Biochemist: How does a small protein grip a site rich in positive charge, where arginines sit beside exposed aromatic rings? The target is an RNA 2',3'-cyclic phosphodiesterase from Nocardiopsaceae: MRLFAAVQPPDGVLDEVALAVEALAPPGTDAAERAEAPAGARAADITGGGFAPEGGHVPPGLRWSSPEEWHVTLVFLGEVADDAVPAAAERLAAETARHAPFDVAVRGAGTFPGDPARASVLWAGLEGDVDELTLLADGLRRAARKAGVRVDRRPYAPHLTLARCRPPGDLGALRYTLGRLATAFWTVEEVRLMRSHHPRRPRYETLRTWRLG

The starting design is a 64-residue minibinder: SELTDALRARFGRPMGNEPAFDLVLSWALDSPSFNELMEQGDEDGAFEFLWSVDDEMLDAQLFI

Predicted structure:
Amino acid sequence: MRLFAAVQPPDGVLDEVALAVEALAPPGTDAAERAEAPAGARAADITGGGFAPEGGHVPPGLRWSSPEEWHVTLVFLGEVADDAVPAAAERLAAETARHAPFDVAVRGAGTFPGDPARASVLWAGLEGDVDELTLLADGLRRAARKAGVRVDRRPYAPHLTLARCRPPGDLGALRYTLGRLATAFWTVEEVRLMRSHHPRRPRYETLRTWRLG
Amino acid sequence: SELTDALRARFGRPMGNEPAFDLVLSWALDSPSFNELMEQGDEDGAFEFLWSVDDEMLDAQLFI
């Protein structure tokens, strides 16, 4: 199974993020033209760069994540053998229980790489108890390695992916406009073990939910 | 293999980044589902799988 562990922001916070993303509709686009978008299409579901902040130019490789897929990744586990999942999950659950609940909010935007002129990811940032979030992510990385899972060694960078861009493109206008993004705080009280089904639907499935201690 | 070379050409050309393909492929090779697509010679299925892994690696900041 392809797995990761994540924090799920509450619906109220995701609604605030969705409103900010929808506000990126190009100037001069009338409501009738937007209303003719395909059934089920939302601003975050529109691929091929449907919205741009200044009436304009969207990099050809831009693809928006949908709000249903938004999450804050703690650890990417990759492919885990089905018979290894219970033992890995038990270690991740035990680690999660060692961390007290903490408060974060969505704040600002950035890109990966950090030069927005040639970037592959547009993300929303986090504020508040980001050190506690980082300690949780680092703890889960160690627990996964003790279960024999291949885990990346680079420093944790807390973020919520909003869009991906391949090939890399100029995301500077989008990042600047989303720089004013600020949501209500919420308490992180649980970690979810998620299965990725992409390209199949549903894209993500919650396999386990663990409470912080 | 010829299929791997075809996938590399298709995956790398739009991005111009051969090192990114090798990293994505290394994660995909751990998947029984990907290896089955490769054994079947399903180039389109294998390509879509590689793009899904790349999306997840971008989300996790693994491509740098």

Structural biologist: The structures and binding outcomes here are all computer predictions, not measurements. The starting binder offers both acids and hydrophobic groups. On its fourth helix, Glu56 pairs with target Arg2 and Asp59 with target Arg164. On its second, Asp30 pairs with target Arg150, while Trp27 rests against target Phe76.

Biochemist: Would mutating Asp59 to Glu and Gln61 to Asp hurt the binder's grip?

Structural biologist: Yes, predicted binding weakens greatly, so the start remains the current lead. Besides its salt bridge, Asp59 hydrogen-bonds to target Thr161, while Gln61, in the terminal loop, lies against target Phe112. The variant cannot be placed reliably on the target, and neither mutation can be blamed alone. Extra negative charge appears insufficient in itself.

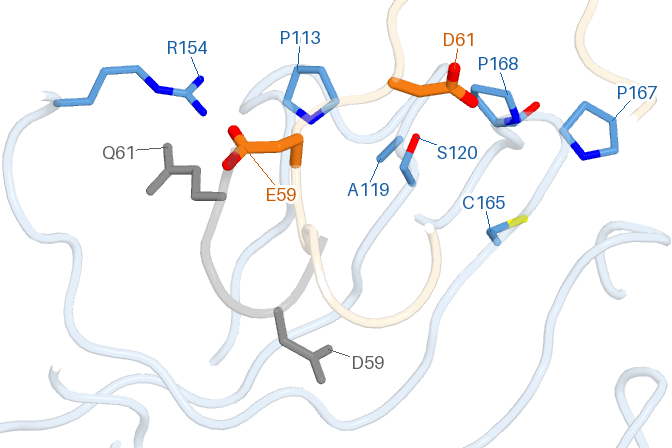
Asp59 to Glu and Gln61 to Asp, overlaid on the earlier pose, with old side chains gray, new ones orange and target residues, including Ser120, Arg154 and Pro167, blue. These views use one predicted model apiece and draw its polar contacts as dashes; a bond that most other predictions lack is treated as absent in the text.

Biochemist: Does Ala60 to Glu improve binding?

Structural biologist: No, it makes predicted binding far worse. Ala60, on the fourth helix, sets its methyl group against target Phe76. With glutamate, no dependable bound arrangement emerges, perhaps because a longer, charged side chain is hard to bury there.

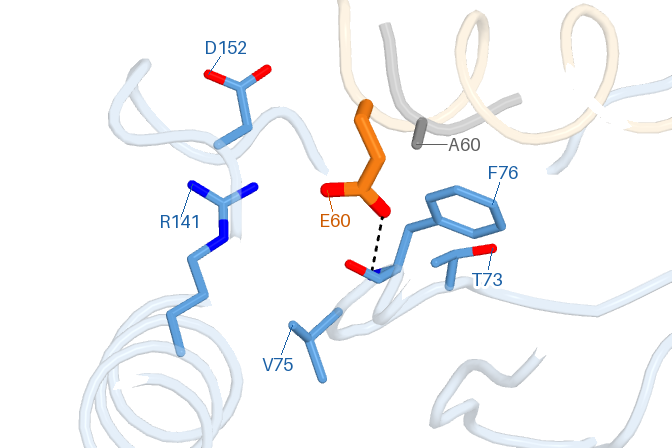
Ala60 to Glu, with target Thr73, Val75 and Phe76.

Biochemist: How does binding shift, if at all, with Leu62 to Pro?

Structural biologist: It shifts upward in the prediction, making this the current lead. This loop residue trades target Phe76 and Asp152 for Phe112 and Ala157, keeping its backbone hydrogen bond to target Arg154. Proline restricts the backbone and may hold the loop in a useful shape. Binder Glu56 also gains a salt bridge to target Arg203.

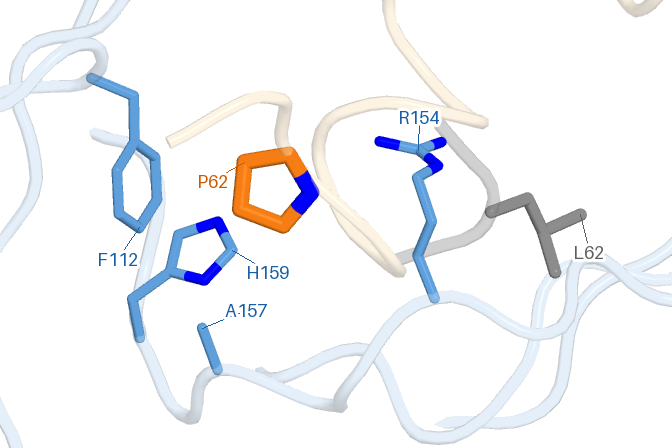
Leu62 to Pro, with the old binder overlaid on the new pose beside target Phe112, Arg154 and Ala157.

Biochemist: Before I order Asp54 to His with Asp59 to Leu, does that pair hurt binding?

Structural biologist: Yes, binding is expected to suffer. The two aspartates lose their salt bridges to target Arg166 and Arg164, respectively. His54 finds no stable partner, and Leu59 touches target Thr161 without the former hydrogen bond to it. Lost charge pairing is a plausible cause, though the two effects cannot be separated.

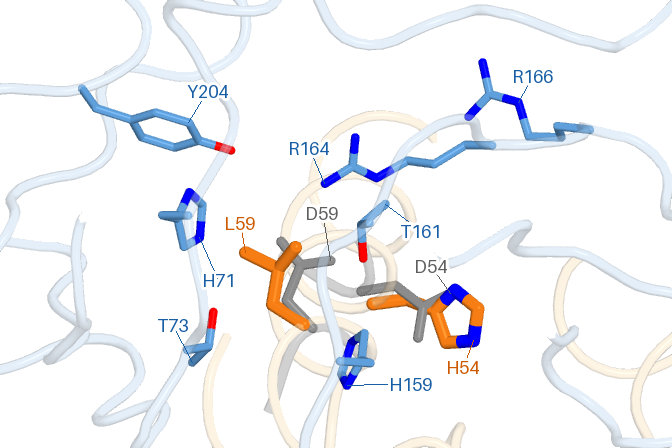
Asp54 to His and Asp59 to Leu, with target Thr161, Arg164 and Arg166.

Biochemist: Does the Pro14 to Glu variant retain less affinity than the current lead?

Structural biologist: No, it is predicted to hold more, and Glu14 is carried forward with Pro62. On the first helix, proline's contact with target Pro168 gives way to a salt bridge with target Arg166. The backbone of binder Met15 also gains a hydrogen bond to target Ser120. These may outweigh the repulsion as binder Arg10 approaches that same arginine.

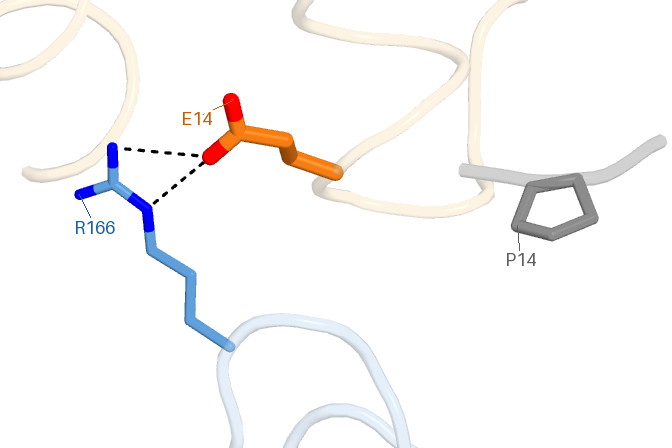
Pro14 to Glu, with the old binder overlaid on the new pose beside target Arg166.

Biochemist: Would Ile64 to Asn loosen the binder's hold?

Structural biologist: No, modelled binding holds steady, and the lead keeps Ile64. Neither side chain makes a lasting target contact from the end of the chain, which probably explains the tolerance.

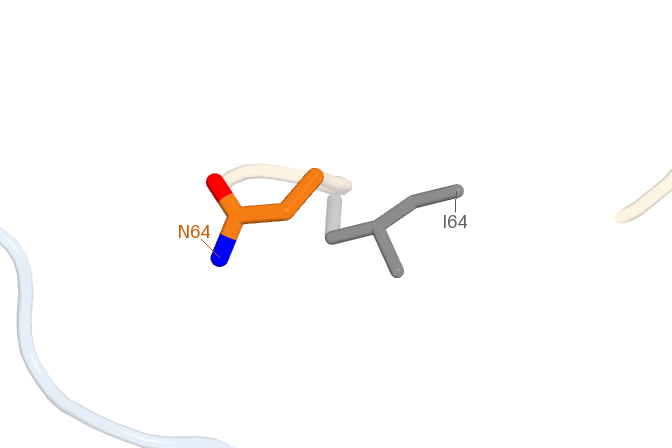
Ile64 to Asn, with no target residue near enough to draw.

Biochemist: Does Ser52 to Gln strengthen binding?

Structural biologist: No, it is predicted to be roughly neutral, so Ser52 stays. Both residues reach target His198 from the fourth helix, but glutamine drops the hydrogen bond to target Arg2. Meanwhile, target Arg166 switches from binder Glu14 to Asp54 and Asp55, so gains may offset losses.

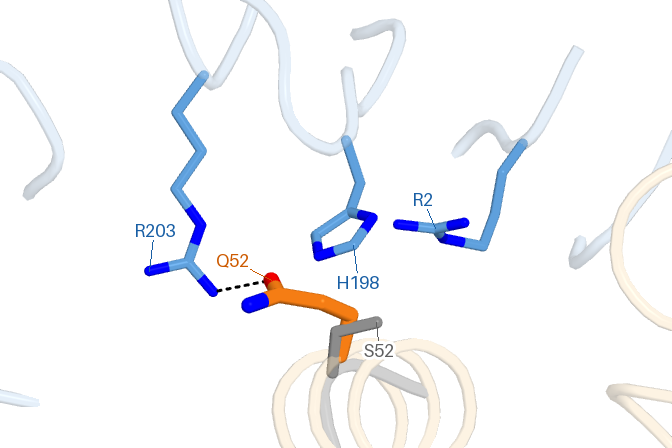
Ser52 to Gln, with target Arg2, His198 and Arg203.

Biochemist: Which way, if either, does Ala60 to Leu move binding?

Structural biologist: Downward, by prediction. In the current lead, Ala60 nestles against target Thr73 and Val75. Leucine instead meets target Phe76 and Asp152, and the binder shifts position. Together with the glutamate result, this suggests room for only a small side chain.

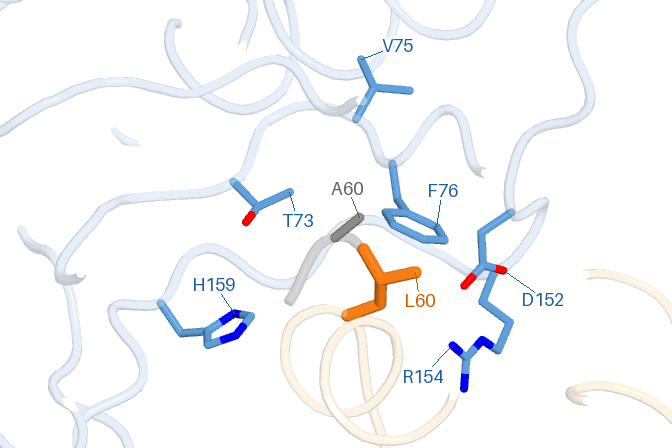
Ala60 to Leu, with target Thr73, Val75, Phe76 and Asp152.

Biochemist: Before Ser31 to Asn goes on the order sheet, does it hurt binding?

Structural biologist: Yes, predicted binding suffers badly. Ser31, in the loop after the second helix, touches target Glu79, and asparagine adds a hydrogen bond there. However, binder Ser26 loses its hydrogen bond to target Arg150, and binder Trp27 swaps packing against that arginine for a bond to its backbone. Disturbing this cluster may cost more than the new bonds repay.

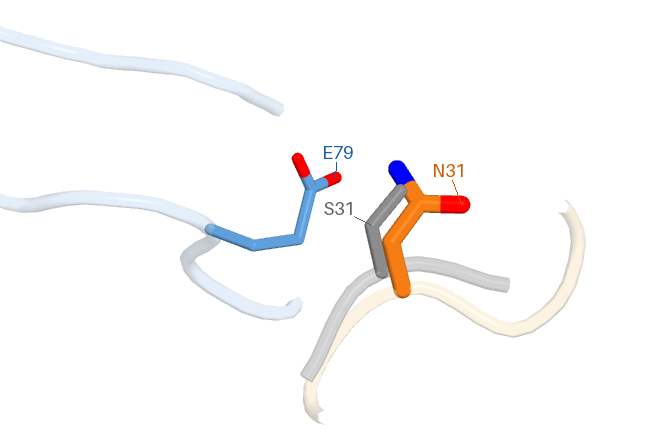
Ser31 to Asn, with target Glu79.

Biochemist: Does Val53 to Trp leave less affinity than the current lead has?

Structural biologist: Yes, the computed affinity is lower. Valine, on the fourth helix, contacts target Phe76, while tryptophan also reaches target Arg2, Gly78 and Glu79. Yet binder Leu58 loses its backbone hydrogen bond to target His159, so the bulky ring may disturb how the helix sits.

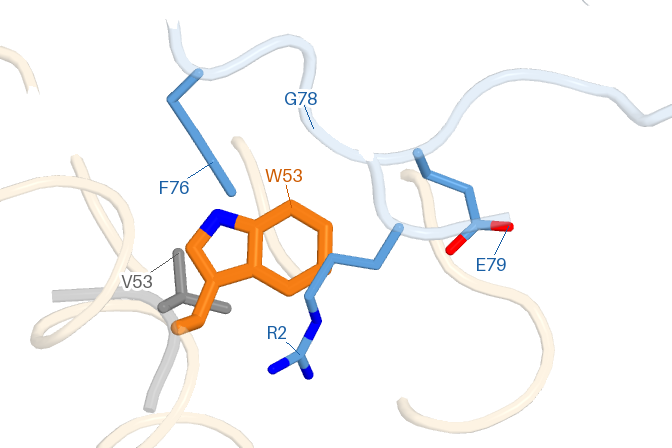
Val53 to Trp, with target Arg2, Phe76, Gly78 and Glu79.

Biochemist: Would Glu48 to Gln weaken the grip?

Structural biologist: No, binding is expected to stay level, and the lead is unchanged. Glu48, on the fourth helix, only grazes target Arg166 and His198, and glutamine has no consistent partner. The charge seems to contribute little in this design.

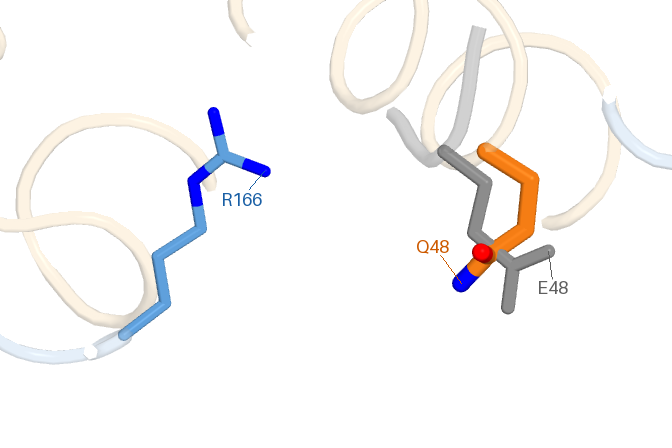
Glu48 to Gln, with target Arg166.

Biochemist: Does Asp30 to Tyr improve binding?

Structural biologist: No, predicted binding is far worse. The aspartate's salt bridge to target Arg150 is reduced to a glancing contact, with no losses evident elsewhere. That points to an important charge pair, which a neutral aromatic ring cannot replace.

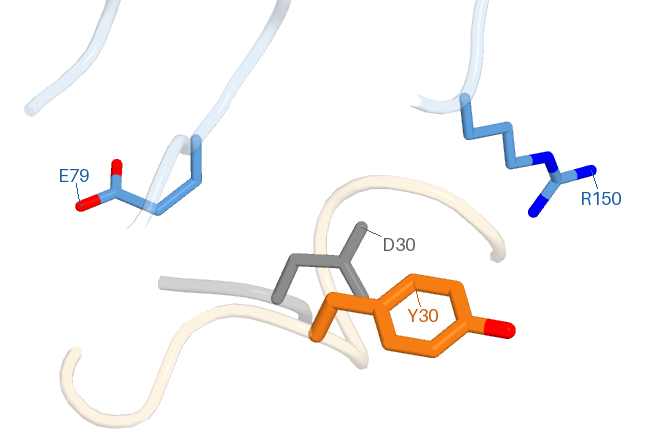
Asp30 to Tyr, with target Glu79 and Arg150.

Biochemist: Can you tell me whether binding shifts with Leu23 to Met?

Structural biologist: It shifts downward in the model. Either side chain, on the second helix, merely brushes target Asp152 and Arg154. Target Arg166 changes partners, but it does so in neutral variants too, so the contacts do not explain the decline.

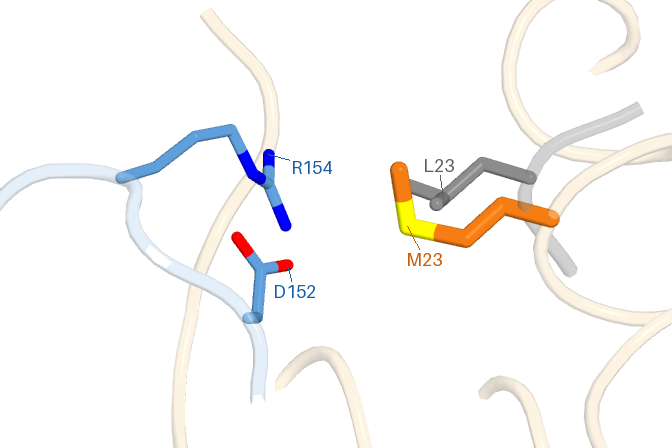
Leu23 to Met, with target Asp152 and Arg154.

Biochemist: Before I order Asp54 to Tyr, does it harm binding?

Structural biologist: No, it is predicted to help greatly, and Tyr54 joins the current lead. Asp54 has no stable partner in the preceding lead, and tyrosine only skims target Ser120. Elsewhere, binder Glu48 and Trp51 gain contact with target Pro199, and binder Asp55 hydrogen-bonds to target His198, while binder Glu14 loses its salt bridge. The fourth helix may settle more favorably, but tyrosine's own contact cannot explain so large a gain.

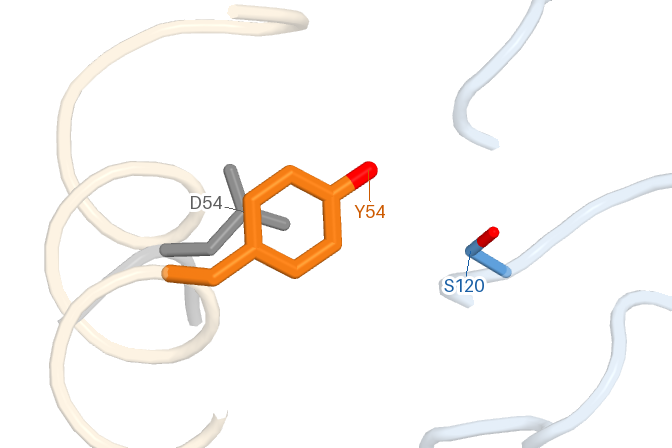
Asp54 to Tyr, with target Ser120.

Biochemist: Does the variant combining Trp51 to Ala and Leu58 to Ala retain less affinity?

Structural biologist: No, it holds more by prediction, and both mutations are carried forward. Trp51 leans on target Arg166 and Pro199, while Leu58 contacts target Val121 and His159. The alanines hardly reach the target, but binder Glu14 regains its salt bridge to target Arg166, and binder Leu23 settles against target Arg154. Trimming the fourth helix may let other parts fit better, though neither mutation can take individual credit.

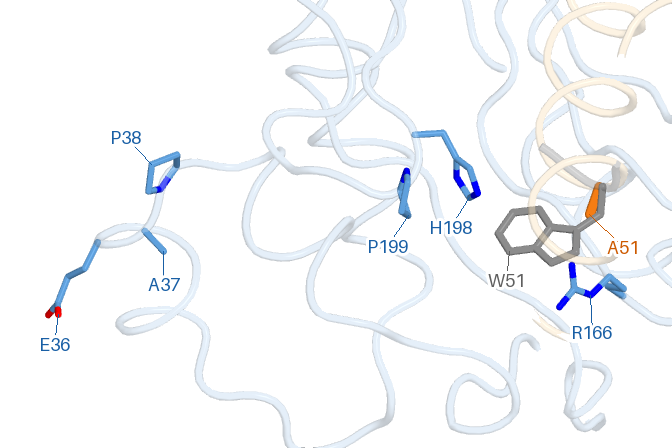
Trp51 to Ala, with target Arg166, His198 and Pro199.

Biochemist: Would Phe49 to Glu hurt the binder's hold?

Structural biologist: No, predicted binding stays about the same, so Phe49 remains. Its faint contacts with target Arg2 and His198 give way to a salt bridge from the fourth helix to that arginine. The cost of stripping water from both charges may cancel the benefit.

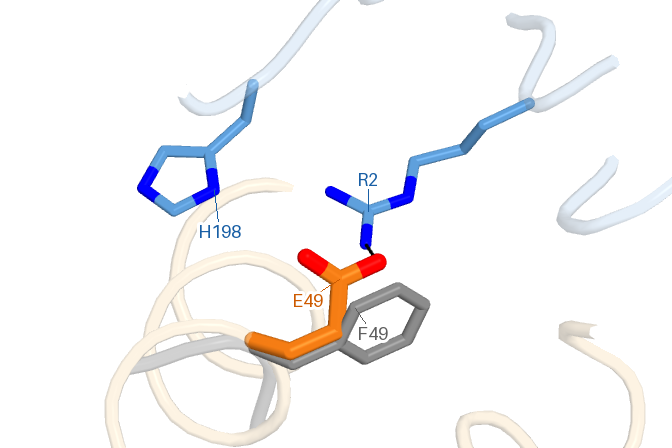
Phe49 to Glu, with target Arg2 and His198.

Biochemist: Does Arg13 to Lys improve binding?

Structural biologist: No, it is computed to be roughly neutral and is not kept. Both side chains are positive and only lightly touch target Pro167 from the first helix, so little changes at the interface.

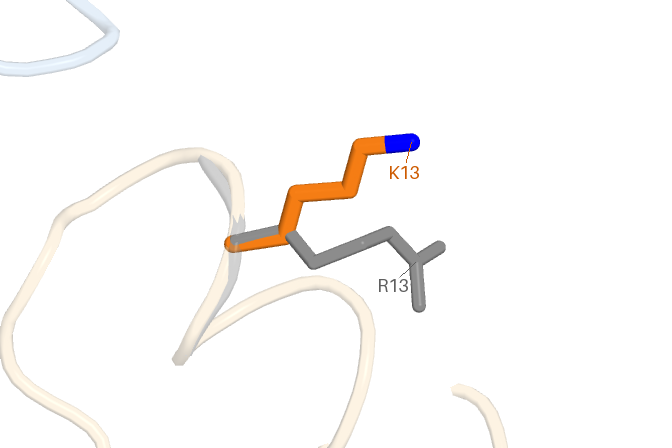
Arg13 to Lys, with no target residue close enough to show.

Biochemist: Which design comes out best overall?

Structural biologist: The one combining Pro14 to Glu, Trp51 to Ala, Asp54 to Tyr, Leu58 to Ala and Leu62 to Pro. It is predicted to bind far better than the start, with a confidently modelled interface. Its sequence is: SELTDALRARFGREMGNEPAFDLVLSWALDSPSFNELMEQGDEDGAFEFLASVYDEMADAQPFI

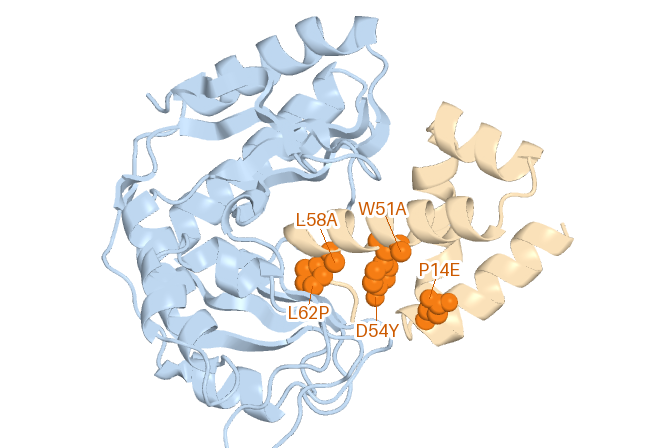
The final complex, with the target pale blue, the binder pale orange and side chains that differ from the start as orange spheres.

Biochemist: What does this target want from a binder?

Structural biologist: The predictions favor acids placed to meet particular arginines. Binder Asp30 pairs with target Arg150, Asp55 and Asp59 with target Arg164, Glu56 with target Arg2 and Arg203, and Glu14 and Glu48 with target Arg166. Single mutations support Asp30 and Glu14 most directly, while the roles of Asp55 and Glu56 rest on contacts alone.

Around those charges, they favor close nonpolar fits: binder Trp27 against target Phe76, a small Ala60 against target Thr73, and a rigid Pro62 against target Phe112. On the binder they also prefer Ser31, Leu23, Tyr54 and the alanine pair at 51 and 58, for less certain reasons.

They argue against adding bulk at binder positions 53 and 60, disturbing the contacts around target Arg150, and probably replacing binder Asp59, although that change appears only alongside others. An extra salt bridge or hydrogen bond does not by itself improve predicted binding, so judge each by what happens to the rest of the interface.